# Mutational analysis of a minibinder against toxin ParE1/3/4

The target was toxin ParE1/3/4 from Desulfovibrionaceae.

Target sequence: MAKVVLSPEAIEDILSIHQYILERDGFAQAEAILQRLENKVYSLEKLSLRGKFPDELLDFGNSKIREIQEAPWRIFYYPEKDTIFVLAVLDGRRSMADLLLERLME

Starting binder sequence: MLEGLSREDREEFREFERELQRMLREPYREYREELREKFSDSDFYDFEEFWKPIRAFTKKIKDFVKVEDKIRERVRERLERRRER

All structures and binding changes came from a computational model that scored predicted interfaces; none was measured.

## 1. E17->D/Y45->I/F50->Y

By the score, E17->D/Y45->I/F50->Y was far superior to the starting design, and it became the parent, the design on which further mutations were made. In the binder's loop, I45 kept the backbone hydrogen bond to target L6 and the packing against P8 and I11. In helix 2, Y50 retained target I11 but exchanged L6 and I14 for E38, a plausible partner for its hydroxyl. Position 17 in helix 1 remained without steady contact, while binder R25 and R36 gained salt bridges to target E23 and E12, respectively. No single mutation could be credited.

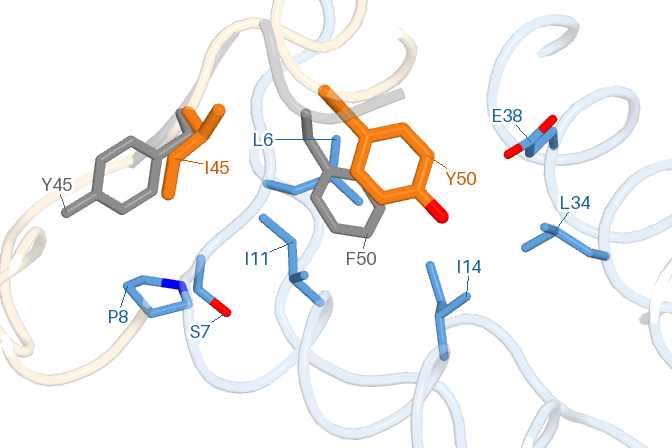
Y45->I/F50->Y, with old side chains in gray, new ones in orange, and target residues including L6, I11 and E38 in blue. In every panel, a dashed line is a polar contact in that particular model; the text goes by what most predictions agree on, which may be fewer bonds.

## 2. Y28->Q/A56->E/K62->R

Y28->Q/A56->E/K62->R scored as far inferior to the parent. In helix 1, Y28 had hydrogen-bonded to target H18 and lain against H18, Q19 and L22; glutamine kept only Q19. In helix 2, position 56 made no steady contact and R62 still met target F27, making the lost tyrosine the likeliest cause.

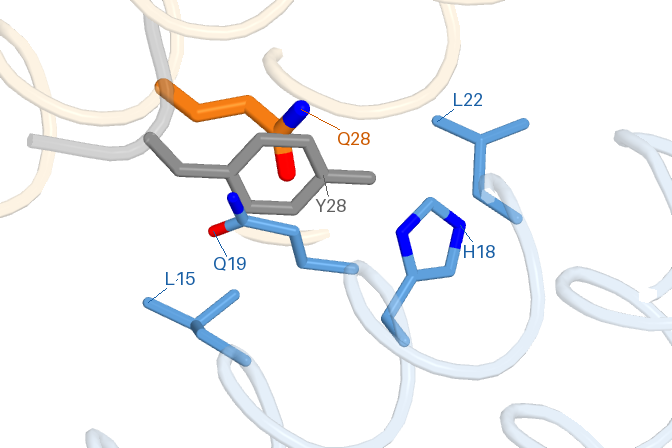
Y28->Q beside target L15, H18, Q19 and L22.

## 3. I45->F/F57->V/I61->F

The I45->F/F57->V/I61->F variant was far inferior by the score and could not be placed reliably on the target. In the parent, I45 had rested against target P8 and I11, while helix 2 residues F57 and I61 covered target L15 and F27, respectively. All the replacements were hydrophobic, suggesting that size and shape mattered at one or more of these sites.

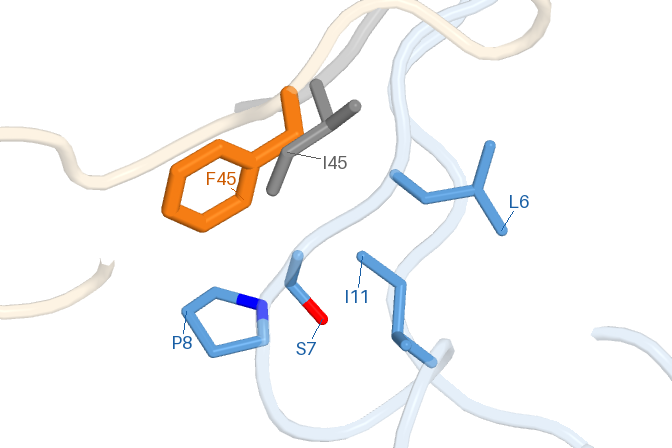
I45->F with target L6, S7, P8 and I11.

## 4. Q21->L/F44->W

Q21->L/F44->W proved superior by the score and was carried forward. In helix 1, L21 packed against target E23, which glutamine had only grazed. In the loop, W44 occupied the same target patch as phenylalanine: V5, L6, S7, F85 and L87. Its larger ring may have filled this mostly hydrophobic surface better, although the step did not separate the mutations.

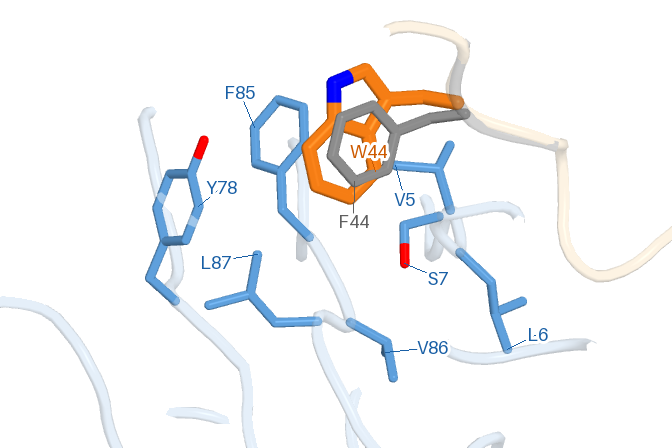
F44->W among target residues including V5, L6, S7, F85 and L87.

## 5. L24->V/I61->M/K62->Q

With L24->V/I61->M/K62->Q, the design was inferior by the score. Binder V24 made fuller contact with target L22, and Q62 still met target F27. However, M61 only skimmed target L22 and F27, whereas isoleucine had packed against F27, and binder V65 also lost that ring. Looser packing of helix 2 around F27 probably outweighed any gain.

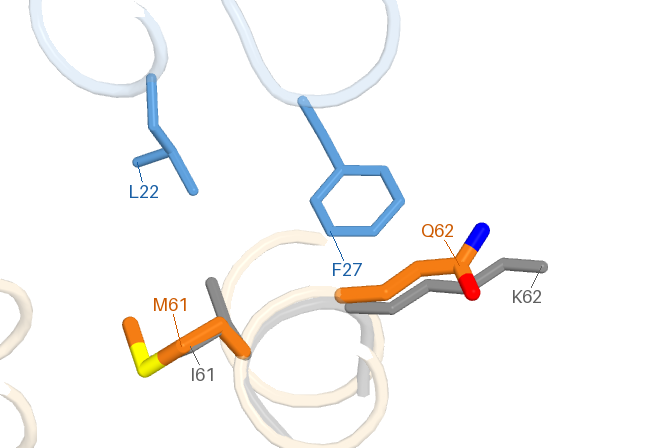
I61->M/K62->Q near target L22 and F27.

## 6. L21->Q/W44->F/I45->Y

L21->Q/W44->F/I45->Y, which restored three starting residues, scored as inferior to the parent. Binder Q21 drew back from target E23, while F44 and Y45 kept the parent's loop contacts, including the backbone bond to target L6. The result agreed with step 4 but did not show which reversal mattered.

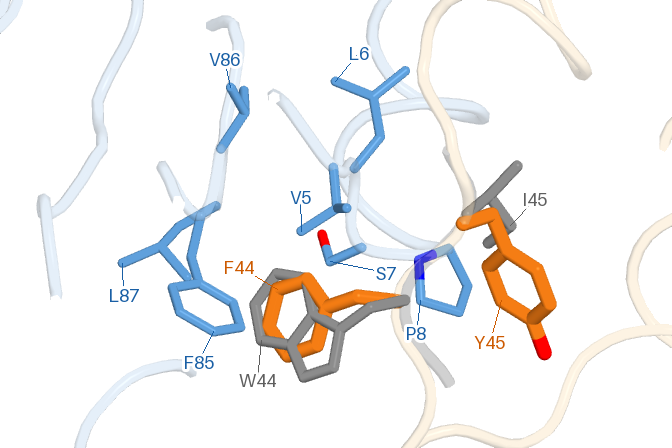
W44->F/I45->Y with target residues including V5, L6, P8, F85 and L87.

## 7. Y31->H/I45->Y/Y50->W

The score rated Y31->H/I45->Y/Y50->W far inferior, and no dependable binding mode emerged. In the parent, Y31 had covered target L15, and both I45 and Y50 had met target I11. Because Y45 had been accommodated earlier, the more polar H31 or the bulkier W50 seemed likelier to be responsible.

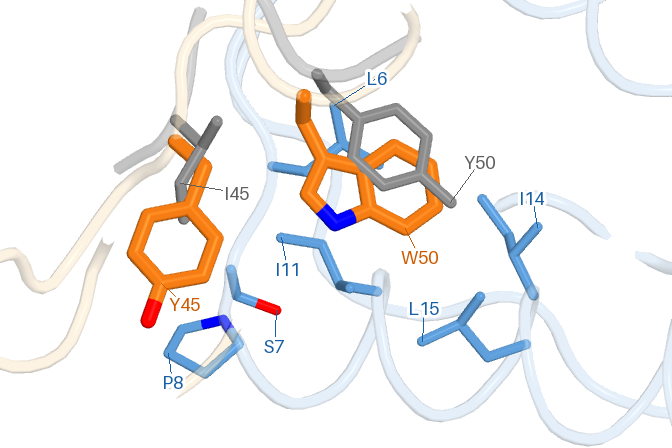
I45->Y/Y50->W alongside target residues including P8, I11, I14 and L15.

## 8. D41->G/W44->F

D41->G/W44->F was inferior by the score. Glycine removed a negative loop charge near target E9 and E106, which might ordinarily help, and F44 touched the same target residues as tryptophan. Together with steps 4 and 6, this suggested a preference for the larger ring, though added flexibility from glycine could also have contributed.

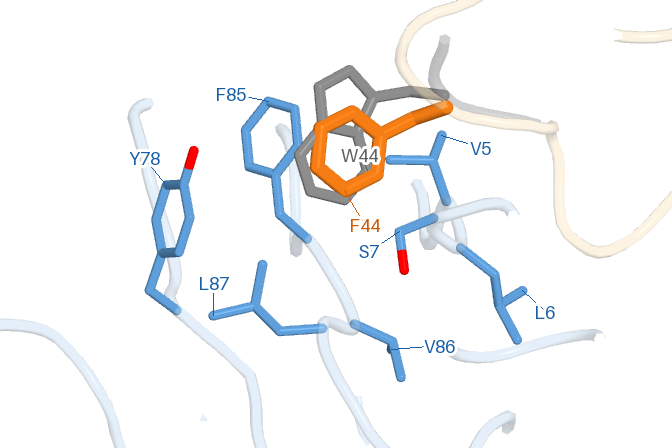
W44->F beside target residues including V5, Y78, F85 and L87.

## 9. R32->N/Y50->W/I61->H

Relative to the parent, R32->N/Y50->W/I61->H was far inferior by the score. In helix 1, N32 kept target L15 but lost arginine's hydrogen bonds to S16 and Q19, presumably for lack of reach. Binder W50 spread from target I11 onto I14 and L15, while binder Y31 lost L15. Binder H61 still met target F27, though with a more polar side chain. Any of these changes could have been costly.

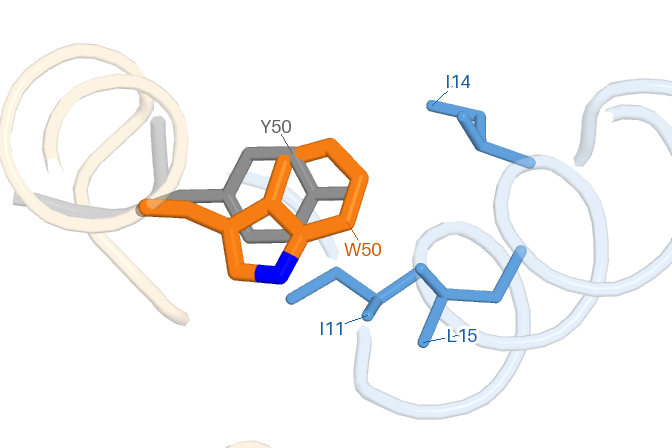
Y50->W with target I11, I14 and L15.

## 10. R32->F/D43->N/R55->F

R32->F/D43->N/R55->F scored as far inferior, and its placement on the target was uncertain. Phenylalanine could reproduce neither the hydrogen bonds from binder R32 to target S16 and Q19 nor the salt bridge from binder R55 to target E38. Loop residue D43 had only brushed the target, so the arginine replacements were the stronger suspects.

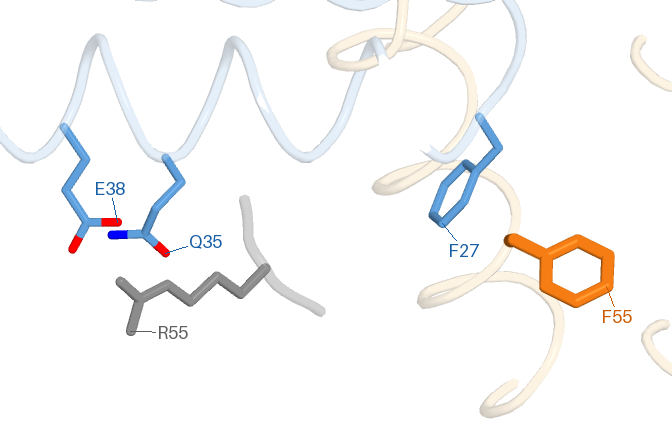
R55->F, with the variant laid onto the parent's pose, near target F27, Q35 and E38.

## 11. D43->E/Y50->E/K62->P

D43->E/Y50->E/K62->P gave a design far inferior by the score. Binder E43 remained peripheral, but E50 lost tyrosine's packing against target I11, a hydrophobic surface poorly suited to a carboxylate. Binder P62 still touched target F27, although proline lacks a backbone hydrogen-bond donor and may have strained helix 2.

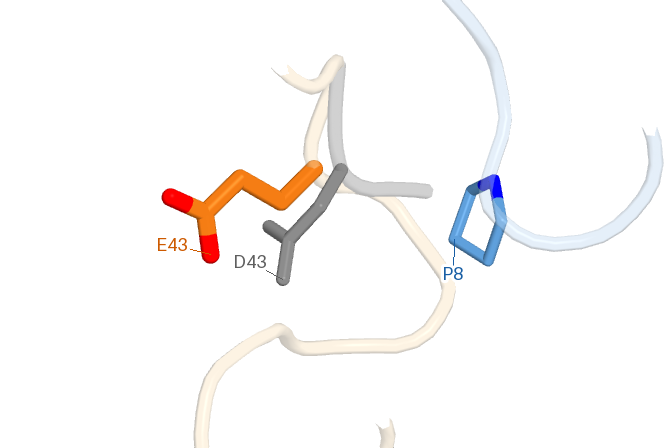
D43->E next to target P8.

## 12. R32->Q/Y50->W/W51->V

By the score, R32->Q/Y50->W/W51->V was far inferior to the parent. Binder Q32 lost the hydrogen bonds to target S16 and Q19 and only grazed E12 and L15. In helix 2, V51 gave up tryptophan's contacts with target L34 and E38. Binder W50 added target L6 and I14, but, as in step 9, its broader contact did not rescue the variant.

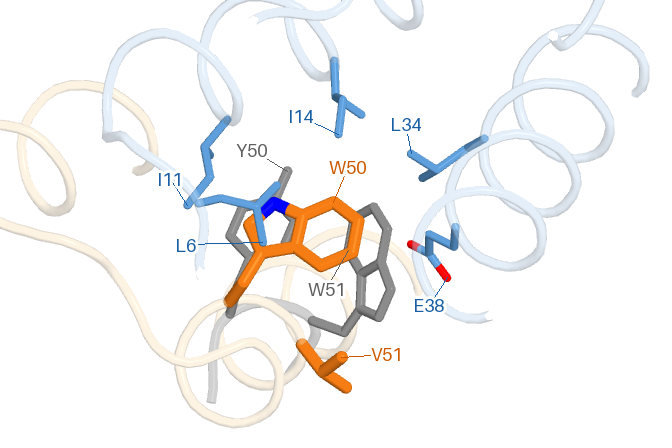
Y50->W/W51->V with target L6, I11, I14, L34 and E38.

## 13. L35->I/S42->N/R55->M

L35->I/S42->N/R55->M was comparable to the parent by the score and was not retained. In helix 1, position 35 shifted from target I11 to P8, and loop residue N42 made slight contact with target E106. Binder M55 lost the salt bridge to target E38, suggesting that this bridge was dispensable, unless the other mutations compensated.

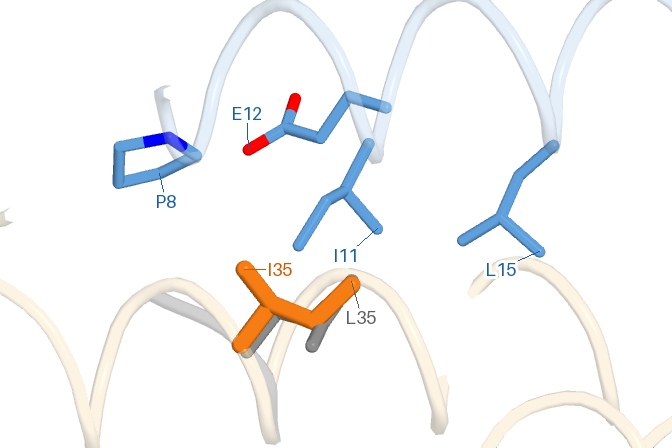
L35->I near target P8, I11, E12 and L15.

## 14. L35->M/D43->P/W51->L

The L35->M/D43->P/W51->L variant was superior by the score and became the parent. Contacts at the mutated sites did not explain this: M35 lost target I11, L51 lost target L34 and merely brushed E38, and P43 stayed peripheral. Elsewhere, binder R32 took over the salt bridge to target E12 from binder R36, and Y50 gained target L6. Proline may have stiffened the loop, or the smaller residue at 51 may have let its neighbors settle.

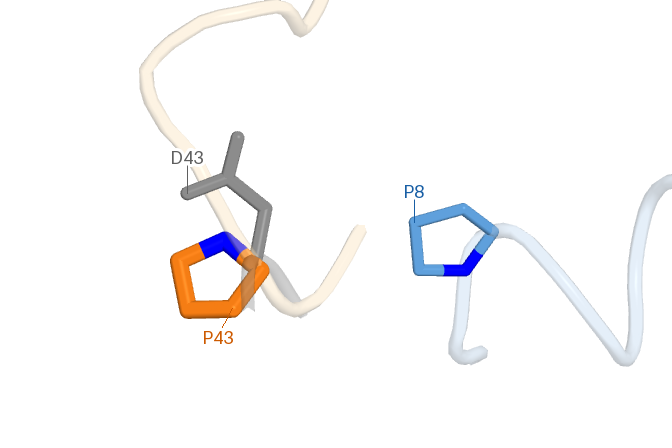
D43->P beside target P8.

## 15. M1->G/R32->A/T58->R

M1->G/R32->A/T58->R was far inferior to the new parent by the score. Binder A32 lost the salt bridge to target E12 and the hydrogen bonds to S16 and Q19, while position 1 made no steady contact. In helix 2, T58 had rested against target E31; arginine formed salt bridges with E31 and E38, but binder Y50 lost its hydrogen bond to E38. Either interface mutation could have caused the decline.

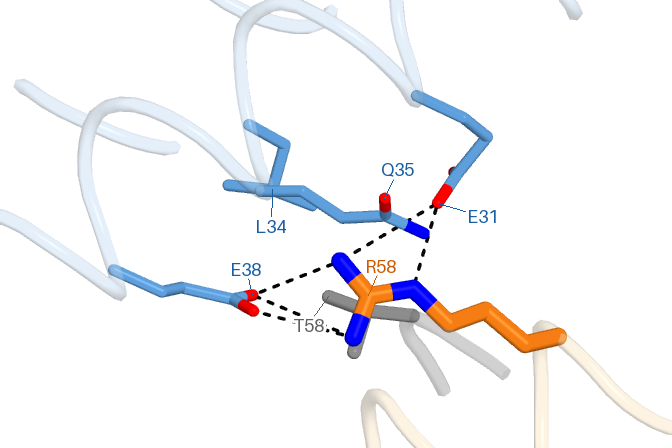
T58->R, with the old binder laid onto the new pose, near target E31, L34, Q35 and E38.

## 16. R55->H/I61->P/K62->R

The score placed R55->H/I61->P/K62->R as far inferior, and no reliable complex was predicted. In the parent, R55 had paired with target E38, I61 had covered target L22 and F27, and K62 had also met F27. Since step 13 had tolerated losing R55, a likelier cause was P61, which could both distort helix 2 and remove hydrophobic packing.

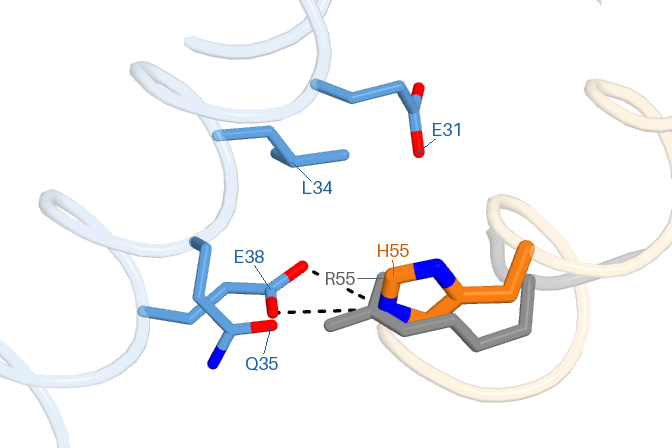
R55->H with target E31, L34, Q35 and E38.

## 17. F16->V/F47->I/K59->E

F16->V/F47->I/K59->E scored about level with the parent, which was kept. Early in helix 2, I47 preserved the backbone hydrogen bond to target V4 and the packing against V4, L6, V41 and Y42, losing only E38. Binder E48 gained a hydrogen bond to target Y42, and positions 16 and 59 had no steady contacts. An aliphatic residue thus appeared adequate at 47 in this combination.

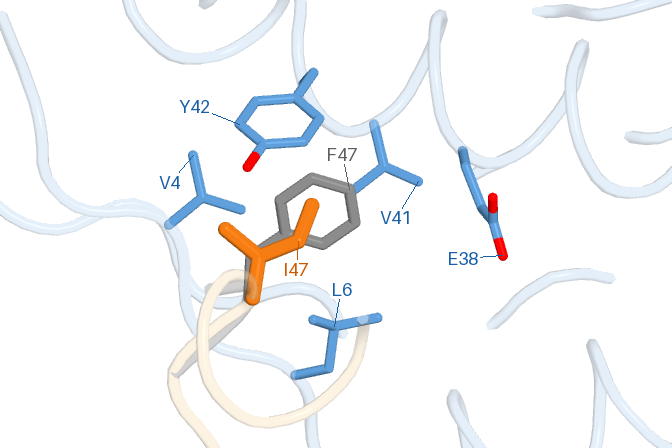
F47->I among target V4, L6, E38, V41 and Y42.

## 18. F47->I/T58->R/R83->E

With F47->I/T58->R/R83->E, the design was far inferior by the score. Binder I47 made the same contacts as in step 17, and position 83 had no steady partner. Binder R58 again formed salt bridges with target E31 and E38, while Y50 lost target L6 and its hydrogen bond to E38. The arginine may have competed with Y50 for that glutamate or shifted the helix.

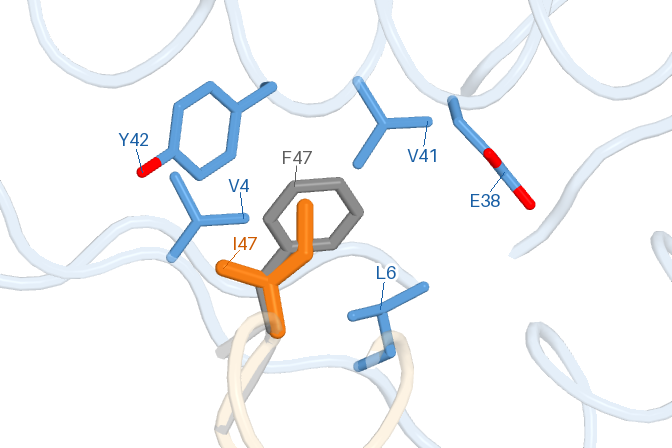
F47->I with target V4, L6, E38, V41 and Y42.

## 19. F47->I/T58->R

F47->I/T58->R was far inferior by the score, showing that the decline in step 18 did not require R83->E. The predicted arrangement was too uncertain to tell whether position 47 kept its site around target V4 or position 58 still met target E31. Because I47 had been tolerated in step 17 and every R58 variant had fared poorly, T58->R was the probable cause, although it was never tested alone.

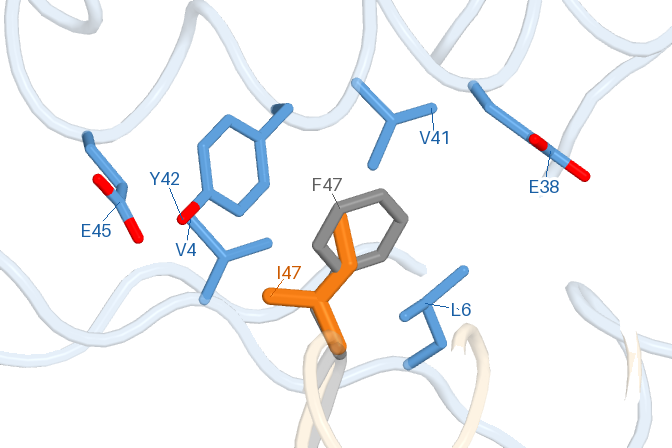
F47->I near target V4, L6, E38, V41, Y42 and E45.

## Final design and target preferences

The best design came from step 14 and carried E17->D/Q21->L/L35->M/D43->P/F44->W/Y45->I/F50->Y/W51->L, accumulated in steps 1, 4 and 14. It was far superior to the starting design by the score, and its interface was predicted with confidence.

Final binder sequence: MLEGLSREDREEFREFDRELLRMLREPYREYREEMREKFSDSPWIDFEEYLKPIRAFTKKIKDFVKVEDKIRERVRERLERRRER

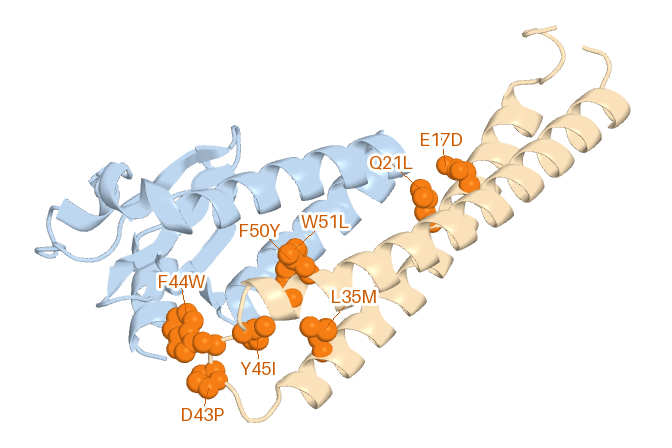
The final complex, with the target in pale blue, the binder in pale orange, and side chains that differ from the start as orange spheres.

The predictions favored a binder that paired its backbone with the target's first strand, through hydrogen bonds from positions 45 and 47 to target L6 and V4. Hydrophobic side chains surrounded this pairing: tryptophan at 44 over target V5, F85 and L87, isoleucine at 45 against target P8 and I11, and phenylalanine, or possibly isoleucine, at 47 against target V41 and Y42.

On helix 1, the predictions favored tyrosines at 28 and 31 along target L15, H18 and Q19, and an arginine at 32 able to reach target E12, S16 and Q19. On helix 2, they favored tyrosine at 50, combining packing against target L6 and I11 with a hydrogen bond to E38, a small residue such as threonine at 58, and isoleucine at 61 against target L22 and F27. Binder W51 and R55 appeared replaceable.

The predictions disfavored variants that replaced binder Y28 or R32, put tryptophan or glutamate at 50, introduced proline into helix 2, or placed arginine at 58, despite its added salt bridges. Because mutations were made in groups, these preferences for individual positions remained inferences.